Binder variants against a bacterial DUF2281 domain-containing protein

Target sequence: MTNFHHGKITLEVPDELSEQLLRIGDRLPDLLALSLQQPLLPTKIYHDILDFLTSKPTPEQIIAFRPTAQMQERLNTLLIKSETGELTGTEKQELDEYERIEHLIIMLKAGSLPYLER

Starting minibinder: MTERERQRVAIKALQELLRRSSRRNEFDEEEVAEAFRAAQAAGLTPERIALIAALVLPDLGDNKLDKLFNRVYLKQLVAGGQMTQEEYEALQ

Predicted complex (target, then binder):
Amino acid sequence: MTNFHHGKITLEVPDELSEQLLRIGDRLPDLLALSLQQPLLPTKIYHDILDFLTSKPTPEQIIAFRPTAQMQERLNTLLIKSETGELTGTEKQELDEYERIEHLIIMLKAGSLPYLER
Amino acid sequence: MTERERQRVAIKALQELLRRSSRRNEFDEEEVAEAFRAAQAAGLTPERIALIAALVLPDLGDNKLDKLFNRVYLKQLVAGGQMTQEEYEALQ
């Protein structure tokens, strides 16, 4: 089903964040949709990501953004289960969500590289 | 060798390459790209490979290696048709 309906919200953000959000572009709605759905990931993980993005992160903070130790431990478990064929359907969806988030983080970091290489 | 075994070998090779590159402060983009392509040939998706790298790279704390790996990732998405060259260039 093609979704062509749009909602519009307007937020006041610092100019530097505005530039970063524009570079994320058409991926921002997907990130927000993940946080608003009933996700397989803990709600705290989505809140932490949103808190980070809405803070005034410097390009260097964006480049250094990494999974937390708790996320790393969970990811290791899911990856082992995937390798052994023990991944449930729900766990597969959870791992797919982590993969989409990692892709988004890489794209965000890519938009920050020109500022760091000056 | 089974698909799972090929994937396990490719993962270990990639992780060892990343650790070695950081330890020696020697960064070779084509070598990383070759390891990435080997993991894809073993049946791993680019996104899965990136997630596996994200489990190793934080422990290494090396921003140069992280930037190099992310560039390899994006270039492999272009090569595989998941990203256009124009989209890639817009991120530069």

All structures, and every rise or fall in binding, are computational predictions that no measurement has confirmed.

1. The first mutant changes isoleucine 11 to asparagine in binder helix 1, where the isoleucine only grazes the target's Glu83. Computed binding goes down sharply, and the starting design remains the current lead. The mutant cannot be placed reliably on the target. So slight a contact does not explain the loss, though asparagine, which is polar and a poor helix former, may unsettle the binder's own fold.

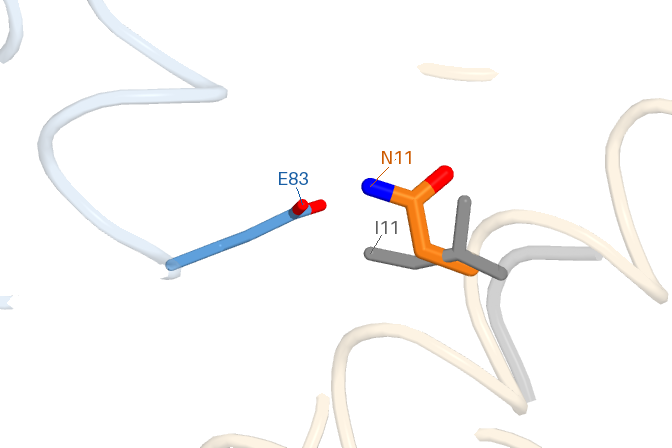
Isoleucine 11 (gray) to asparagine (orange), overlaid on the earlier pose, with target Glu83 (blue). These views use one predicted model apiece and draw its polar contacts as dashes; the text counts only contacts that most of the models share.

2. In helix 3, the change is leucine 55 to glutamate. The leucine rests against the target's Gln72 and Leu75. Computed binding goes far down, so leucine stays. No dependable bound arrangement emerges, probably because a charged group is costly to bury against the target's Leu75.

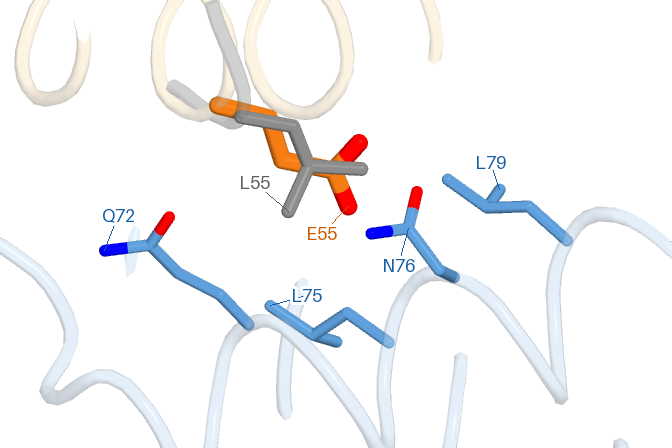
Leucine 55 to glutamate, overlaid on the earlier pose, with target Gln72, Leu75, Asn76 and Leu79.

3. Changing arginine 48 to tryptophan replaces a helix 3 residue that lies against the target's Leu79, Leu95 and Glu99, hydrogen-bonds to Ser82 and forms a salt bridge with Glu99. Computed binding goes down steeply, and the change is dropped. The binder's position becomes uncertain. Tryptophan cannot supply the positive charge, and its rigid ring probably fits poorly where a flexible chain lay.

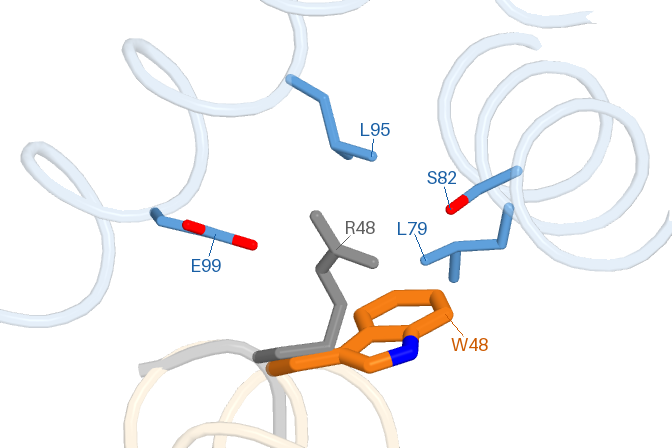
Arginine 48 to tryptophan, overlaid on the earlier pose, with target Leu79, Ser82, Leu95 and Glu99.

4. This mutant takes lysine 67 to glutamine in helix 4, where the lysine touches the target's Leu113. Computed binding goes up, making this the current lead. Glutamine keeps the same contact, so the contacts alone do not account for the gain. A neutral side chain may sit more comfortably by that leucine, in a region that also holds the target's positive Lys109.

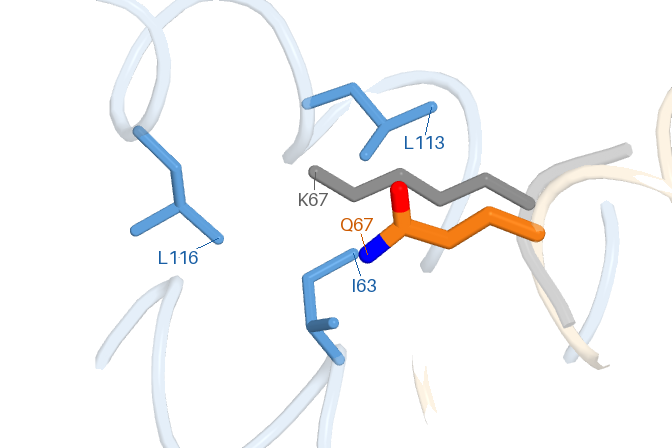
Lysine 67 to glutamine, with target Ile63, Leu113 and Leu116.

5. Further along helix 4, leucine 77 to phenylalanine alters a residue that just brushes the target's His103. Computed binding goes down by a wide margin, and leucine is retained. There is no trustworthy model of this complex to show why. The larger ring might crowd either the target or the binder's own helices.

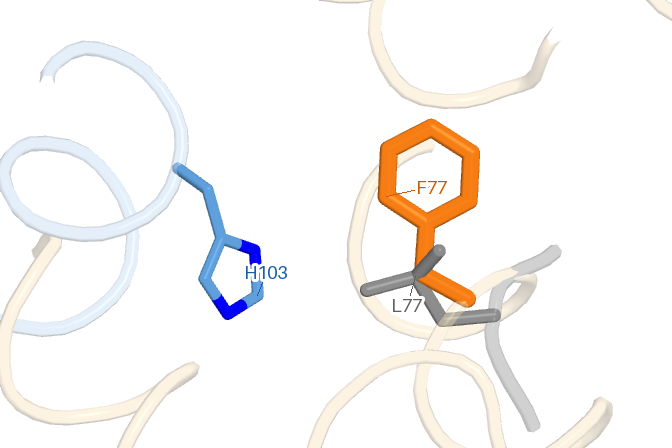
Leucine 77 to phenylalanine, overlaid on the earlier pose, with target His103.

6. The change of proline 58 to valine falls in helix 3, where proline meets the target's Arg66, Pro67 and Gln72. The current lead holds, as computed binding goes down heavily. The mutant has no well-defined placement on the target. One possibility is that valine, which branches right beside the backbone, puts bulk where this site cannot accept it.

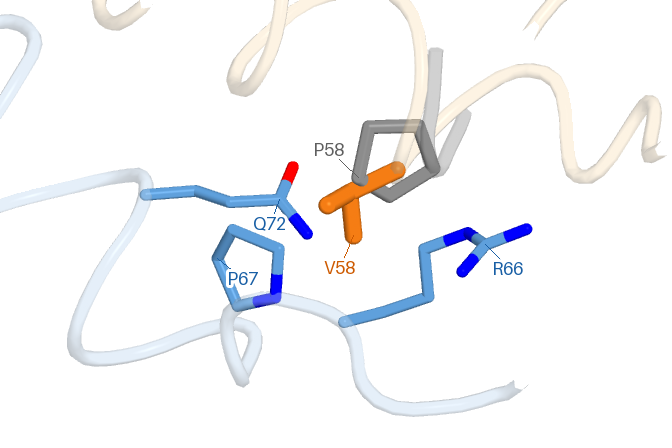
Proline 58 to valine, overlaid on the earlier pose, with target Arg66, Pro67 and Gln72.

7. Leucine 51 to phenylalanine enlarges a helix 3 side chain nestled among the target's Leu75, Tyr98 and Glu102. Computed binding goes down, and the change is not kept. The ring holds on to Leu75 and Tyr98, leaves Glu102 to the binder's Ala54, and reaches the target's Leu79, Leu95 and Glu99. Meanwhile, binder Glu47 loses its contact with target Glu99, and binder Arg48 with target Leu79. The ring seems to win its extra contacts by displacing its neighbors.

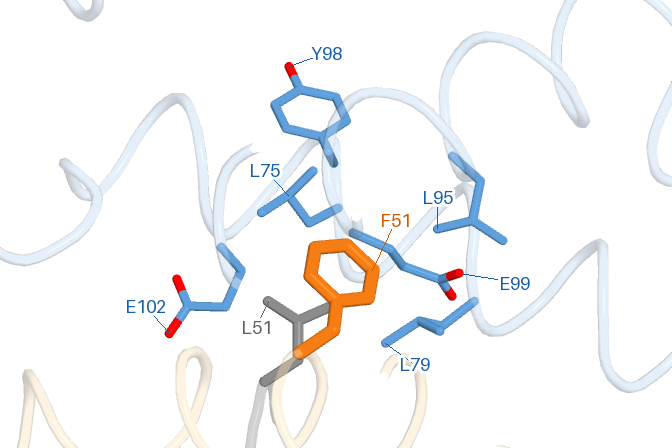
Leucine 51 to phenylalanine, with target Leu75, Leu79, Leu95, Tyr98, Glu99 and Glu102.

8. At the adjacent position, isoleucine 52 to histidine replaces a residue leaning on the target's Leu79. Computed binding goes up, and His52 joins Gln67 in the current lead. Histidine still touches Leu79, while binder Leu51 gains target Leu95 and binder Gln67 gains target Ile63. The binder's Arg48 loses packing against target Leu79 and Glu99, and its Leu55 leaves target Gln72. The benefit may come from this small resettling of the interface.

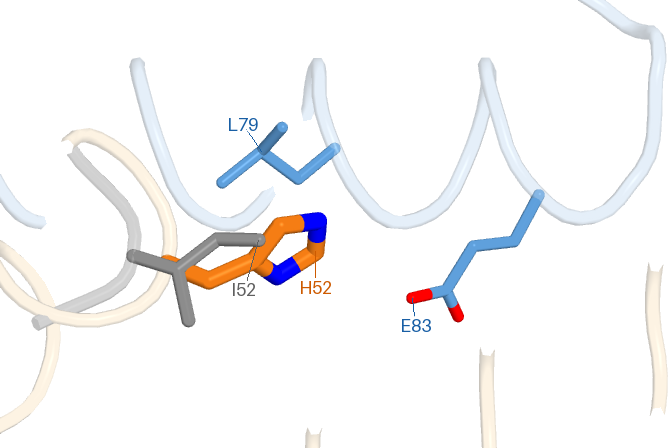
Isoleucine 52 to histidine, with target Leu79 and Glu83.

9. Changing glutamate 47 to glycine removes a helix 3 side chain that lies against the target's Glu99. Computed binding is about the same, so the current lead stands. Glycine hardly reaches Glu99, and binder Gln67 loses target Ile63. A contact between two acidic residues probably contributes little to begin with.

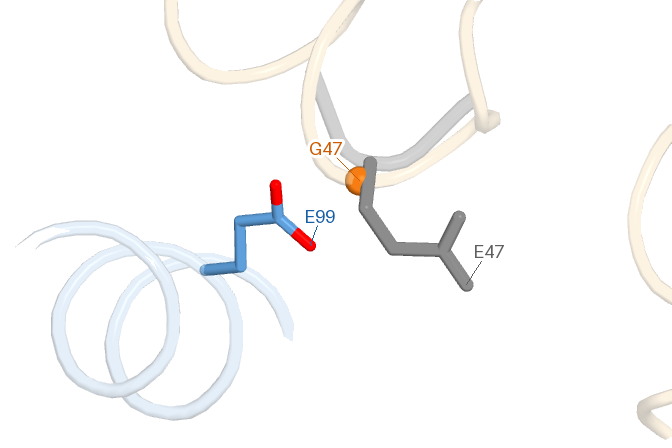
Glutamate 47 to glycine, with target Glu99.

10. Proline 58 to tryptophan returns to the helix 3 position facing the target's Arg66, Pro67 and Gln72. Computed binding goes up, and this mutant becomes the current lead. Tryptophan preserves those contacts and extends to the target's Met71 and Leu75, while binder Asp66 gains a salt bridge with target Lys109. Unlike valine, it carries a flat ring away from the backbone, which likely lets it cover hydrophobic surface that short residues miss.

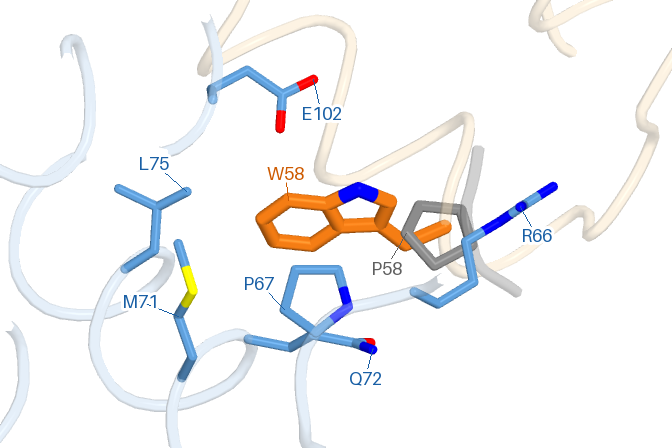
Proline 58 to tryptophan, with target Arg66, Pro67, Met71, Gln72, Leu75 and Glu102.

11. In the loop after helix 3, glycine 61 to aspartate adds a charge at a position that only skims the target's Arg66. Computed binding stays roughly level, and glycine remains. The aspartate forms a salt bridge with Arg66, binder Arg4 settles against target Glu83, and binder Arg48 hydrogen-bonds to target Ser82. The new bridge may add little because the binder's Asp66 already pairs with that arginine.

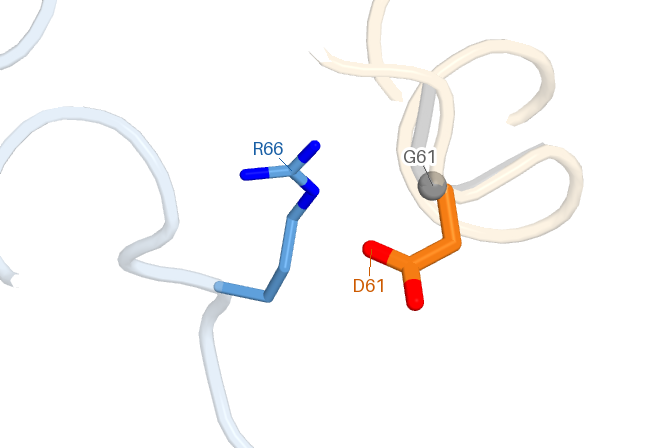
Glycine 61 to aspartate, with target Arg66.

12. This mutant changes leucine 57 to glutamate in helix 3, where leucine has marginal contact with the target's Arg66. With computed binding essentially unchanged, it is set aside. The glutamate lands near the like charge of target Glu102, and binder Asp66 loses its bridge to target Arg66. These costs may be offset as the binder's Arg48, Leu51 and His52 pick up the target's Ser82, Leu79 and Glu83, respectively.

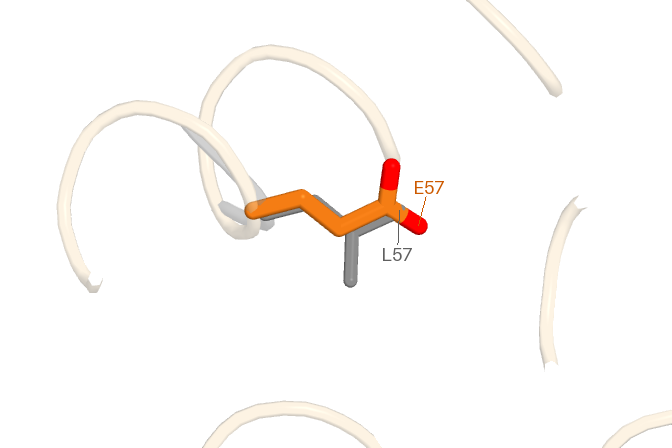
Leucine 57 to glutamate, with no target residue near enough to draw.

13. Leucine 55 to threonine shortens a helix 3 residue that now contacts the target's Leu75, Asn76 and Leu79. Computed binding holds about steady, and the current lead keeps leucine. Threonine retains Leu75 and Asn76 but gives up Leu79. The site appears to tolerate a small neutral residue better than a charged one, although glutamate was tried in an earlier design.

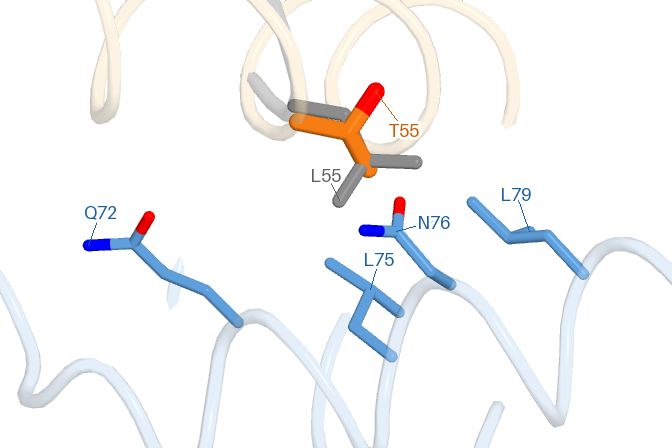
Leucine 55 to threonine, with target Gln72, Leu75, Asn76 and Leu79.

14. Leucine 55 to isoleucine moves the branch point of the same side chain, beside the target's Leu75, Asn76 and Leu79. There is no clear shift in computed binding, and leucine again stays. Isoleucine touches both target leucines but not Asn76, and binder Arg4 gains packing on target Glu83. Every tolerated residue here touches target Leu75, suggesting that this is the contact that matters.

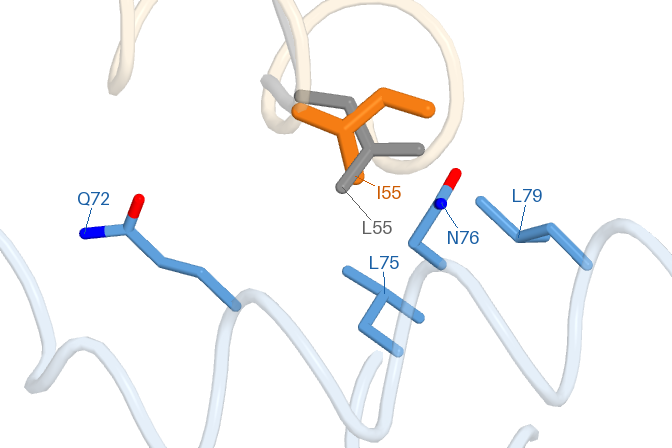
Leucine 55 to isoleucine, with target Gln72, Leu75, Asn76 and Leu79.

15. Tryptophan 58 to tyrosine exchanges the helix 3 ring that spans the target's Arg66, Pro67, Met71, Gln72 and Leu75. Computed binding is much the same, so tryptophan is carried forward. Tyrosine keeps Pro67 and Gln72 and hydrogen-bonds to target Glu102, while the binder's Arg4 and Arg48 gain contacts with the target's Glu83 and Ser82, respectively. The added polar interactions plausibly make up for the smaller ring.

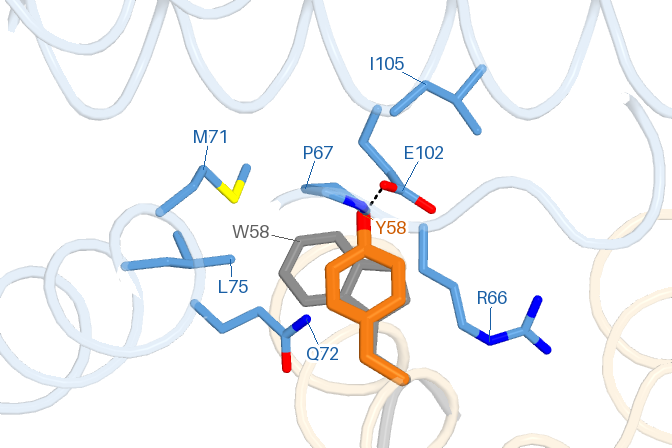
Tryptophan 58 to tyrosine, with target residues including Arg66, Pro67, Gln72 and Glu102.

16. In helix 1, arginine 4 to threonine replaces a residue that hydrogen-bonds to the backbone of the target's Ser82. Computed binding scarcely moves, leaving the current lead in place. Threonine loses that bond and makes only glancing contact with target Glu83. The bond is probably peripheral and easily replaced by water.

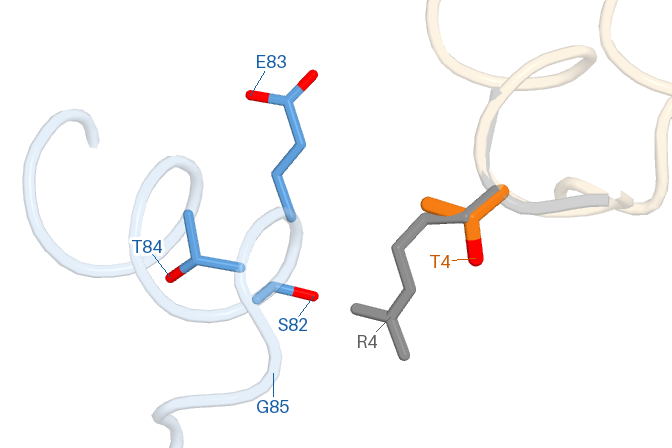
Arginine 4 to threonine, with target Ser82, Glu83, Thr84 and Gly85.

The best design overall is mutant 10, which combines lysine 67 to glutamine, isoleucine 52 to histidine and proline 58 to tryptophan. Its computed binding is far above that of the start, and its interface is predicted with confidence.

Final sequence: MTERERQRVAIKALQELLRRSSRRNEFDEEEVAEAFRAAQAAGLTPERIALHAALVLWDLGDNKLDQLFNRVYLKQLVAGGQMTQEEYEALQ

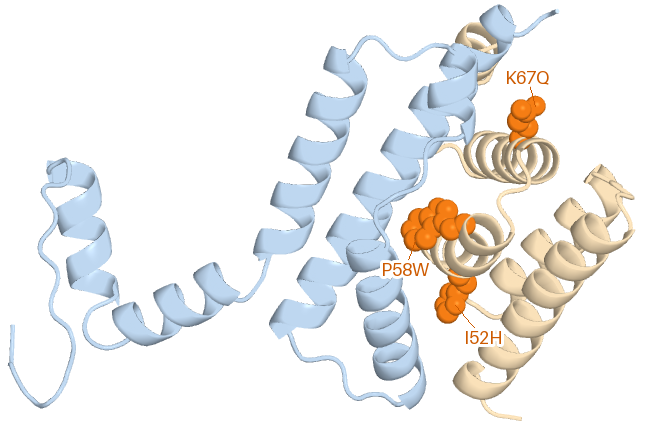
The final complex, with the target pale blue, the binder pale orange and side chains that differ from the start as orange spheres.

The predictions favor a binder that engages this target mainly through helices 3 and 4. On helix 3, they favor arginine at 48, paired with the target's Asp96 and Glu99, and leucine at 51, among the target's Leu75, Leu95 and Tyr98. Histidine is preferred to isoleucine at 52, beside target Leu79. Position 55 suits an uncharged residue against target Leu75, and position 58 an aromatic ring, either tryptophan or tyrosine, over target Pro67 and Gln72.

On helix 4, glutamine is preferred to lysine at 67, next to target Leu113. Binder Asp66 bridges the target's Arg66 and Lys109, and the binder's Asn70, Tyr73 and Leu74 gather around target Ile106. In helix 5, binder Leu91 covers target Met107 and Ala110. Apart from 67, these positions were never varied, so their importance is inferred from the model alone.

Changes at binder positions 4, 47, 57 and 61 make little predicted difference, even when they add a salt bridge. The predictions argue against asparagine at 11, glutamate at 55, valine at 58, and bulky aromatic rings at 48, 51 or 77.